A leucine in a short loop of the target, a DUF3565 domain-containing protein from Hyphomicrobiales, is the landmark of this site: both chains of the starting antibody Fv meet on it. A threonine follows it in the loop, and a run of acidic residues lies off to one side. All structures and outcomes here are computed, with each mutation judged by how a predicted complex responds rather than by measurement.

The target sequence is: MWRLVVEAPFEEDIELAVIDDEGIHALIFPCQRLSGGWANALTGEMLEVHPTHWRAWKMQRCDACDLH

The starting Fv is: VH: EVQLQQSGGELAKPGASVKMSCKSSGYGFEYALFHWAKQAAGAGLEWIGYILPVQDKIAYNAAFKGKATLAADKSSSTAYMAAAALTSEDSAVYYCARIEGPSSHYWGQGTTLTVSS VL: DVLMTQAPLTLPVSLGDQASISCRSSQAPLHSDGNLFLEWYLQKPGQSPALLIYKISNRASGVPDRFSGSGSGTDFTLKISRVEAEDLGVYYCFQRLNGLFTFGGGTKLEIK

Predicted complex (target, then binder):
Amino acid sequence: MWRLVVEAPFEEDIELAVIDDEGIHALIFPCQRLSGGWANALTGEMLEVHPTHWRAWKMQRCDACDLH
Amino acid sequence: EVQLQQSGGELAKPGASVKMSCKSSGYGFEYALFHWAKQAAGAGLEWIGYILPVQDKIAYNAAFKGKATLAADKSSSTAYMAAAALTSEDSAVYYCARIEGPSSHYWGQGTTLTVSS
Amino acid sequence: DVLMTQAPLTLPVSLGDQASISCRSSQAPLHSDGNLFLEWYLQKPGQSPALLIYKISNRASGVPDRFSGSGSGTDFTLKISRVEAEDLGVYYCFQRLNGLFTFGGGTKLEIK
Repeated sequence: MWRLVVEAPFEEDIELAVIDDEGIHALIFPCQRLSGGWANALTGEMLEVHPTHWRAWKMQRCDACDLH
Repeated sequence: EVQLQQSGGELAKPGASVKMSCKSSGYGFEYALFHWAKQAAGAGLEWIGYILPVQDKIAYNAAFKGKATLAADKSSSTAYMAAAALTSEDSAVYYCARIEGPSSHYWGQGTTLTVSS
Repeated sequence: DVLMTQAPLTLPVSLGDQASISCRSSQAPLHSDGNLFLEWYLQKPGQSPALLIYKISNRASGVPDRFSGSGSGTDFTLKISRVEAEDLGVYYCFQRLNGLFTFGGGTKLEIK
């Protein structure tokens, strides 16, 4: 599910996270990979973040479903 | 599919205030971006501002700062725009729109505001 | 603030003609691909705007392949290879850049 950030695609909206020994710390909005970094895919703002992992963005993600 | 239902048309006197609503269907209301545009009769679209509920983030076009106020209510899946100190220049159709992905852009039917002279 | 300038403001055509609409942004992005959030909308008479093109050149679902978008940096173009009656209306470019959104002034496509 989560994949290493070096593998992140340029063509789709993605979820970005830092995964460490305290857990998964994901950004709460869709992100876009650019040649010079990362952007908020909704606002177009450049982000100052250092993610470790990515996965495909899914607006319909269900919190109760994630408990399984 | 996502649908945006805007509140009904308004007739207002100069100096009054108005609050318009934009009810959204679909999942993920708080993770979507809602923005508003003004279109005066015979004119083009003019961007007012957006709200991104999950971040409590609001941004305005400088031309609408002090005129427009944006809000969102997650419990009713409704975005709001209020306008104060109305003049005849505020007469227009006001659209709300939802952006949730690169090609997932949805628009309401518009709310007509008429401010009497 | 970003200004989006469209040309022409009015584009009279005959059915079957090719049409070309330009859009210029007053602000270049910090990175060469930072301007990917450029869209084109069509507003048909009496209707709300509808998405035609996203990310400069990708057609939205249901949009015919006679529509194409191109451009980079500050200059963008929408082309219609063969205009049909259903294509008439006002075309807007729209940019989401650095947390601010901007519509172009619009281009009215009409039958001459």

Numbering is sequential along each chain, not by an antibody convention. Antibody residues are marked heavy-chain or light-chain, and unmarked ones, including that Leu42 and Thr43, belong to the target. Each mutant is made from the current lead, initially the starting Fv, and compared with it.

The first mutation is heavy-chain Ile99 to Phe, in CDR-H3, where the isoleucine only grazes Leu42. Predicted binding is reduced, and the model cannot place the antibody with confidence. A rigid ring may be too bulky this close to the leucine.

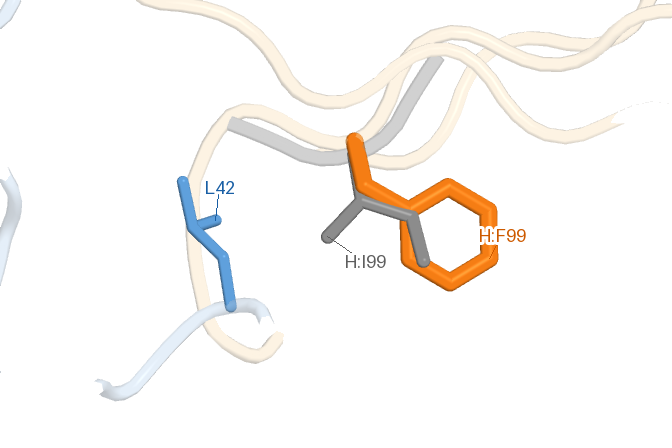
Heavy-chain Ile99 to Phe by Leu42, overlaid on the earlier pose, with the old side chain gray, the new one orange and target residues blue, as in all the close-ups. Throughout, dashed lines are the polar contacts of just the one model drawn; a bond that most other predictions lack is treated as absent in the text.

In CDR-L3, light-chain Phe101 to Tyr alters a ring that rests on Thr43. The modelled interface deteriorates, leaving no reliable pose. The only addition is a hydroxyl, so I suspect there is either no room or no hydrogen-bonding partner for it.

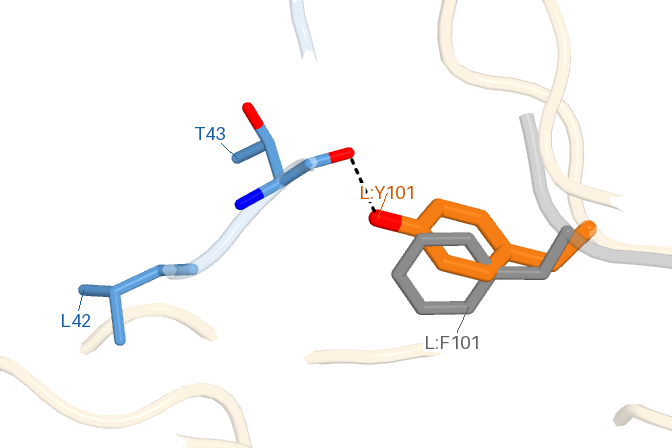
Light-chain Phe101 to Tyr, with Leu42 and Thr43.

Heavy-chain Leu33 to Tyr changes a CDR-H1 residue that packs against Leu42. This mutant is less likely to bind, by the model, and its placement is uncertain. Two leucines make a compact hydrophobic contact, which a longer, polar-tipped ring probably cannot reproduce.

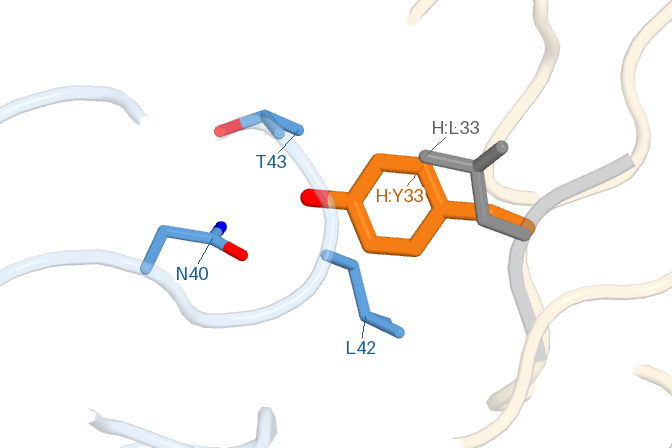
Heavy-chain Leu33 to Tyr, overlaid on the earlier pose near Asn40, Leu42 and Thr43.

Light-chain Arg96 to Val comes with light-chain Gly99 to Ala, both in CDR-L3. The arginine hydrogen-bonds to the backbone of Ala41 and Leu42, while the glycine pairs backbone to backbone with Thr43. The predicted effect is negative, with no dependable pose. Valine cannot donate the arginine's bonds, and alanine might strain the loop, but their effects cannot be separated.

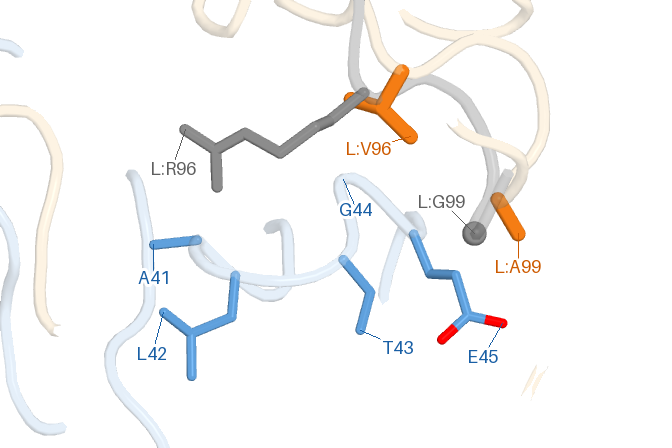
Light-chain Arg96 to Val and Gly99 to Ala, overlaid on the earlier pose along Ala41 to Glu45.

Heavy-chain Leu52, another partner of Leu42, this time from CDR-H2, goes to Arg. The mutation is expected to reduce affinity, and the model settles on no clear arrangement. A charge pressed against a hydrophobic side chain would plausibly cost more in lost water than it recovers.

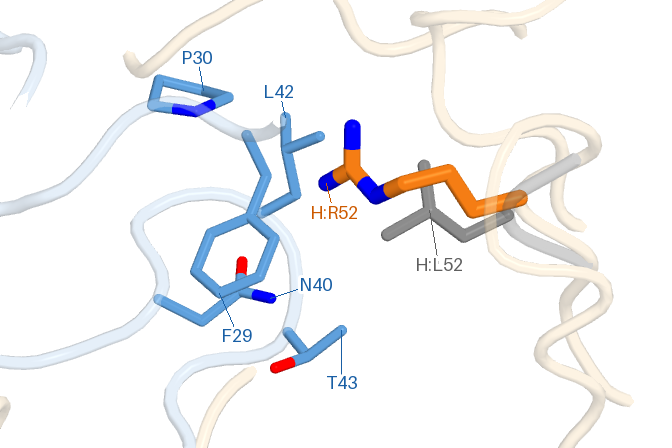
Heavy-chain Leu52 to Arg, overlaid on the earlier pose near Phe29, Pro30 and Leu42.

The next mutant combines heavy-chain Tyr50 to Ser with light-chain Leu97 to Thr. The tyrosine, in CDR-H2, lies against Thr43, whereas the leucine, in CDR-L3, merely brushes Thr43 and Gly44. Predicted binding is reduced, without a trustworthy pose. Losing the ring is the likelier cause, though this pair cannot establish it.

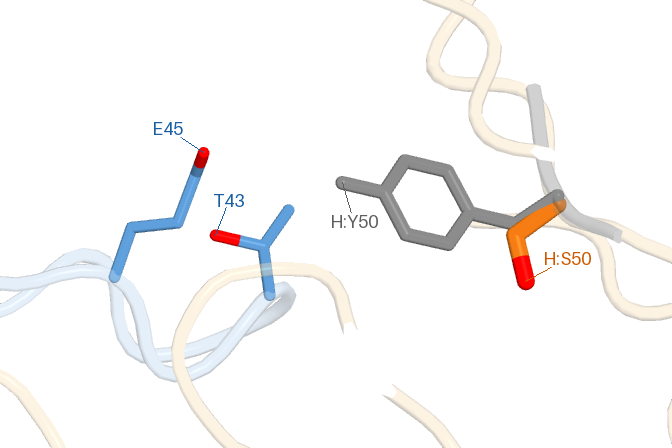
Heavy-chain Tyr50 to Ser, overlaid on the earlier pose beside Thr43 and Glu45.

Heavy-chain Tyr31 to Thr removes a CDR-H1 ring that packs on Trp57 and Met59. Predicted binding is essentially unchanged, and the mutation is not kept. The threonine makes only glancing contact with Ile28 and Leu42, so the aromatic packing seems to contribute little.

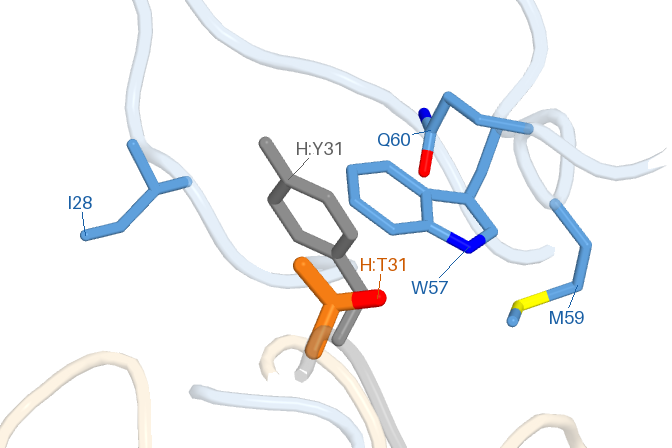
Heavy-chain Tyr31 to Thr, with Ile28, Trp57 and Met59.

In CDR-L1, light-chain His31 to Lys replaces a residue touching Gly36 and Met46. The predicted effect is about neutral, so the histidine stays. Lysine keeps the Gly36 contact but not Met46; elsewhere, light-chain Phe37 gains Ala39 and light-chain Lys55 loses its hydrogen bond to the Glu11 backbone. This looks like a tolerant edge of the site.

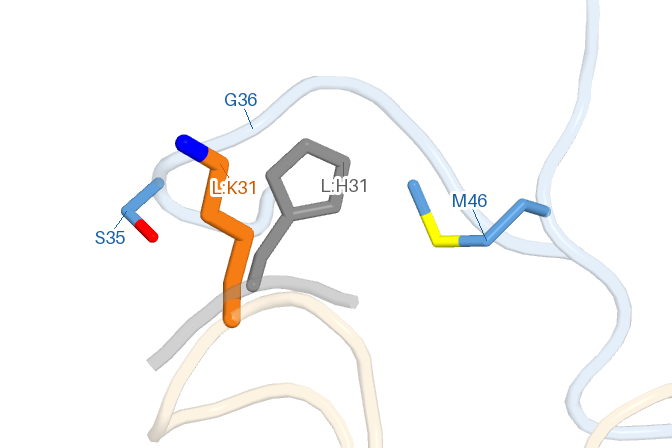
Light-chain His31 to Lys, with Ser35, Gly36 and Met46.

Heavy-chain Tyr50 to Ser is now made alone, taking the ring off Thr43. The modelled interface deteriorates, again with no convincing pose. This mutation is therefore unfavorable by itself, presumably because serine is too short to cover the threonine.

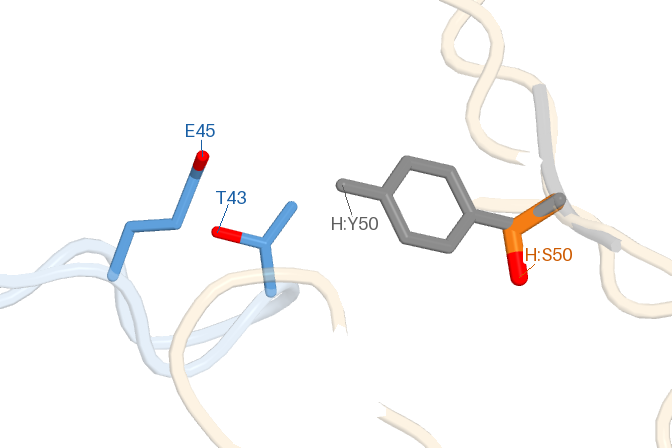
Heavy-chain Tyr50 to Ser alone, overlaid on the earlier pose beside Thr43 and Glu45.

Heavy-chain Pro102 to Arg changes a CDR-H3 residue that sits against Asp13. It is expected to enhance affinity, and the mutant becomes the current lead. The arginine lies along Glu11, Glu12, Asp13 and Gln32, forms a salt bridge with Asp13 and hydrogen-bonds to the Glu11 backbone. Its own backbone also bonds to Asp13. Light-chain Phe37 picks up Ala39, while hydrogen bonds from light-chain Lys55 to Glu11 and light-chain Asn98 to Gly44 drop out. The gain could come from the charge, or from the backbone NH that proline lacks.

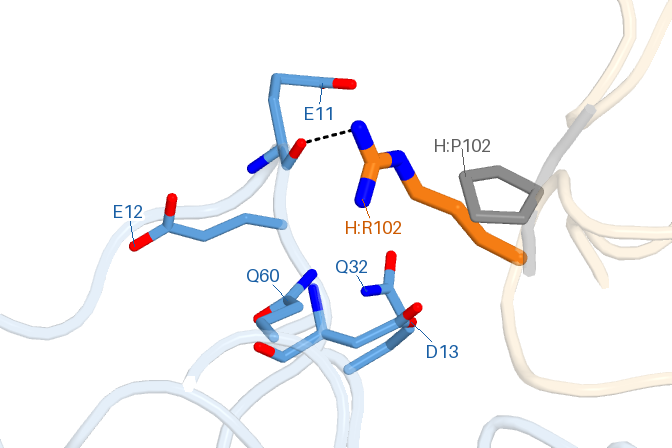
Heavy-chain Pro102 to Arg, with Glu11, Glu12, Asp13 and Gln32.

Back in CDR-H1, heavy-chain Gly28 to Arg accompanies heavy-chain Tyr31 to Lys. The glycine scarcely reaches Met59, and the tyrosine at this stage rests on Trp57. Predicted binding is improved, and both mutations are carried forward. The arginine packs against Met59 and the lysine retains Trp57, while heavy-chain Arg102 switches its salt bridge from Asp13 to Glu11. Long side chains offer aliphatic surface, and positive charge may suit a fairly acidic target, but neither mutation can be credited alone.

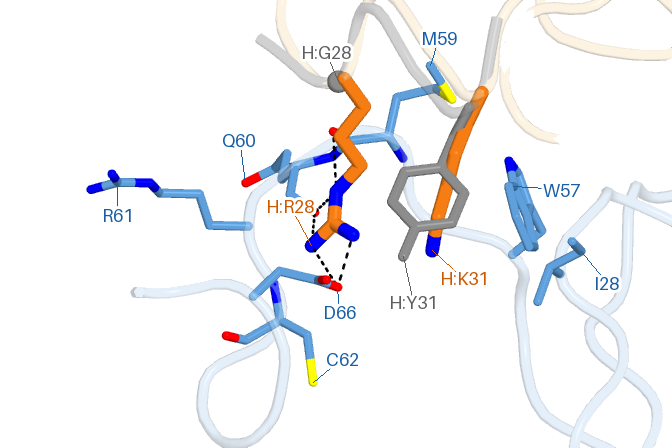
Heavy-chain Gly28 to Arg and Tyr31 to Lys, with Trp57, Met59, Gln60 and Arg61.

Heavy-chain Arg102 to Ser then takes away the side chain that spans the acidic loop and forms the salt bridge with Glu11. The mutant is more likely to bind, by the model, and takes over as the current lead. Serine holds Asp13 through both backbone and hydroxyl. Light-chain Lys55 regains the Glu11 backbone, light-chain Ser32 bonds to Ser35, and light-chain Leu36 packs on Gln32. Charge here is evidently dispensable. I infer that the backbone bond, common to arginine and serine, is what helps, and that the smaller residue lets the light chain settle closer.

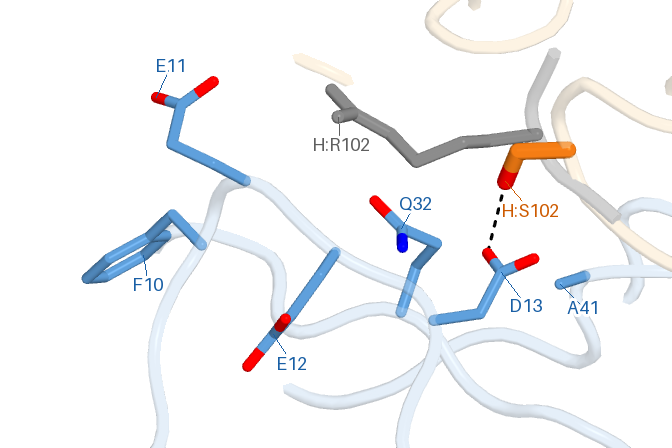
Heavy-chain Arg102 to Ser, with Glu11, Glu12, Asp13 and Gln32.

Heavy-chain Tyr27 to Asp is paired with light-chain Leu97 to Ala. The tyrosine, in CDR-H1, packs on Gln60 and Arg61, and the leucine skims Thr43 and Gly44. The predicted effect is negative. Aspartate keeps Arg61 but loses Gln60, while alanine touches as lightly as leucine did. Heavy-chain Ser102 gains a hydrogen bond to Gln32, and light-chain Leu36 loses contact with that residue. The missing ring is a reasonable suspect, although it is not isolated here.

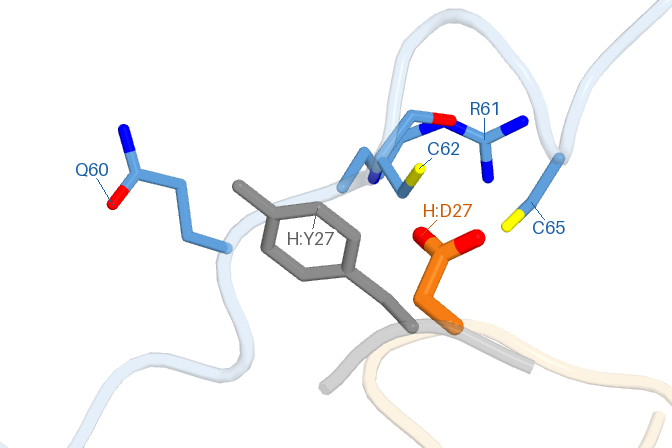
Heavy-chain Tyr27 to Asp, with Gln60 and Arg61.

Another pair is heavy-chain Lys31 to Gln and light-chain Arg96 to Tyr. In the current lead the lysine lies on Met59, and the arginine still bonds to the backbone of Ala41 and Leu42. The modelled interface deteriorates sharply, and no credible pose remains. Since heavy-chain position 31 has accepted quite different residues, suspicion falls mainly on losing the arginine.

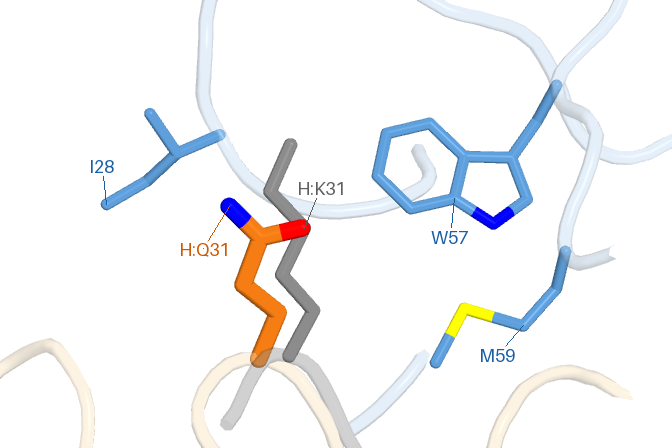
Heavy-chain Lys31 to Gln, overlaid on the earlier pose near Ile28, Trp57 and Met59.

Light-chain Arg96 to Gly, on its own, removes the side chain that reaches Ala41 and Leu42. Predicted binding is greatly reduced, and the antibody has no well-defined placement. Glycine may also loosen the loop, but the simplest reading is that the guanidinium anchors the complex through the target's backbone carbonyls.

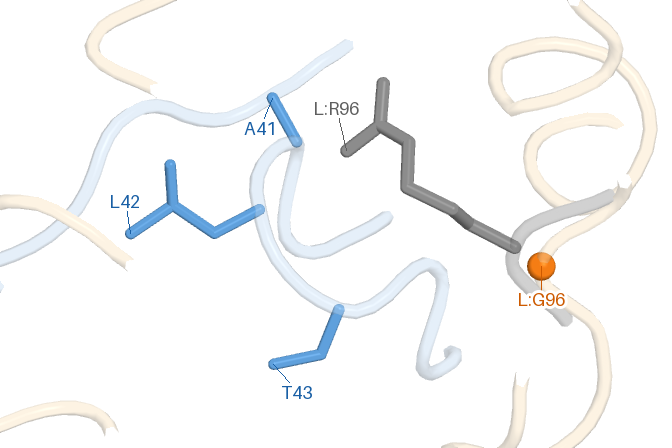
Light-chain Arg96 to Gly, overlaid on the earlier pose beside Ala41, Leu42 and Thr43.

Light-chain Arg96 to Lys, together with light-chain Gly99 to Lys, revisits the hydrogen bonds to the backbone of Ala41, Leu42 and Thr43. This mutant is far less likely to bind, by the model, which finds no secure pose. Keeping the charge is not enough in this combination. Lysine lacks arginine's flat array of donors, though a long side chain in place of glycine could also be responsible.

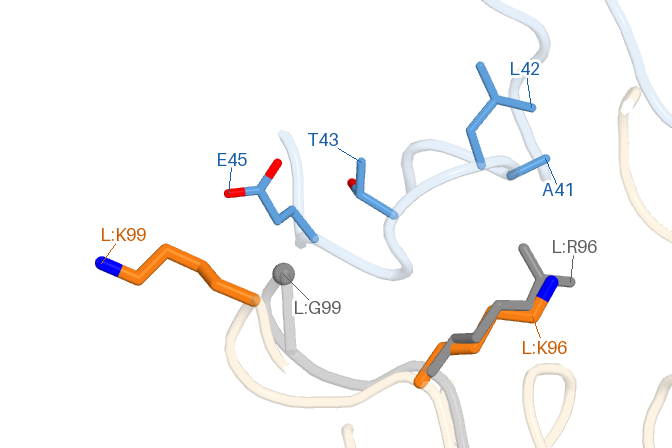
Light-chain Arg96 to Lys and Gly99 to Lys, overlaid on the earlier pose near Ala41, Leu42, Thr43 and Glu45.

Light-chain His31, now touching Met46, goes to Tyr. Predicted binding stays about the same, and the current lead stands. Tyrosine packs on Gly36 and Met46 and hydrogen-bonds to the Gly36 backbone, but light-chain Ser32 lets go of Ser35. These changes may simply cancel.

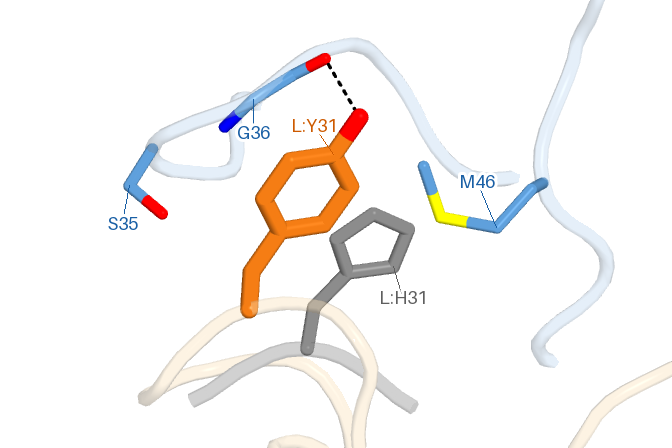
Light-chain His31 to Tyr, with Ser35, Gly36 and Met46.

In CDR-H2, heavy-chain Leu52 to Ile is combined with heavy-chain Lys57 to Arg. The leucine packs on Leu42, and the lysine forms a salt bridge with Glu45. The pair is expected to reduce affinity substantially. The pose shifts and neither new residue keeps a consistent contact; heavy-chain Tyr50 leaves Thr43, heavy-chain Gln55 leaves Phe29, and light-chain Ser32 loses Ser35. Both swaps preserve the chemistry, so shape probably matters here, though either could be the cause.

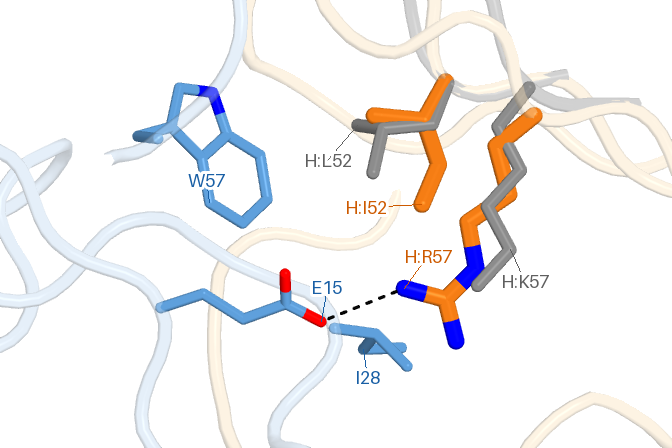
Heavy-chain Leu52 to Ile and Lys57 to Arg, with the old binder overlaid on the new pose near Glu15, Ile28 and Trp57.

The best design overall carries heavy-chain Gly28 to Arg, Tyr31 to Lys and Pro102 to Ser, with the light chain untouched. Its predicted binding is much improved over the start, although confidence in the modelled interface is only moderate.

Its sequence is: VH: EVQLQQSGGELAKPGASVKMSCKSSGYRFEKALFHWAKQAAGAGLEWIGYILPVQDKIAYNAAFKGKATLAADKSSSTAYMAAAALTSEDSAVYYCARIEGSSSHYWGQGTTLTVSS VL: DVLMTQAPLTLPVSLGDQASISCRSSQAPLHSDGNLFLEWYLQKPGQSPALLIYKISNRASGVPDRFSGSGSGTDFTLKISRVEAEDLGVYYCFQRLNGLFTFGGGTKLEIK

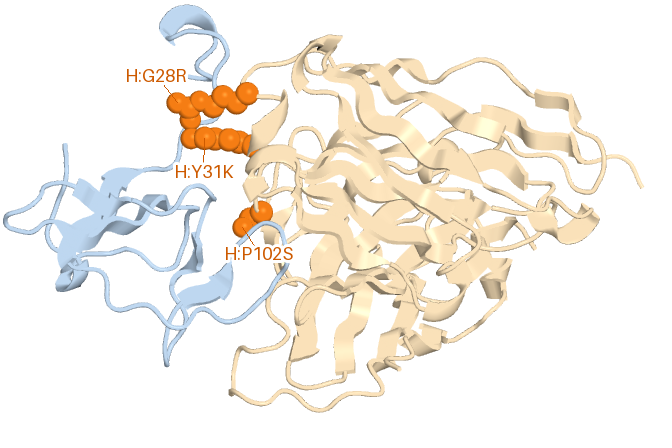
The final complex, target pale blue and binder pale orange, with side chains that differ from the start shown as orange spheres.

The predictions favor a close, conservative fit around Ala41 to Glu45. Leu42 suits compact hydrophobic partners, heavy-chain Leu33 and Leu52, while Thr43 suits the rings of heavy-chain Tyr50 and light-chain Phe101. The loop's backbone is best served by light-chain Arg96, alongside backbone bonds from light-chain Asn98 and Gly99, and Glu45 pairs with heavy-chain Lys57, though these last three are not tested alone. Extra bulk or charge against Leu42, smaller residues at heavy-chain Tyr50 and any loss of light-chain Arg96 are disfavored, and even similar side chains are risky in this core.

The room for predicted gains lies around it. Asp13 favors a small polar residue with a free backbone NH at heavy-chain position 102. Near Trp57 and Met59, long basic side chains at heavy-chain positions 28 and 31 are favored as a pair, with heavy-chain Tyr27 probably best left against Gln60 and Arg61. Light-chain position 31 accepts histidine, lysine or tyrosine with little predicted difference.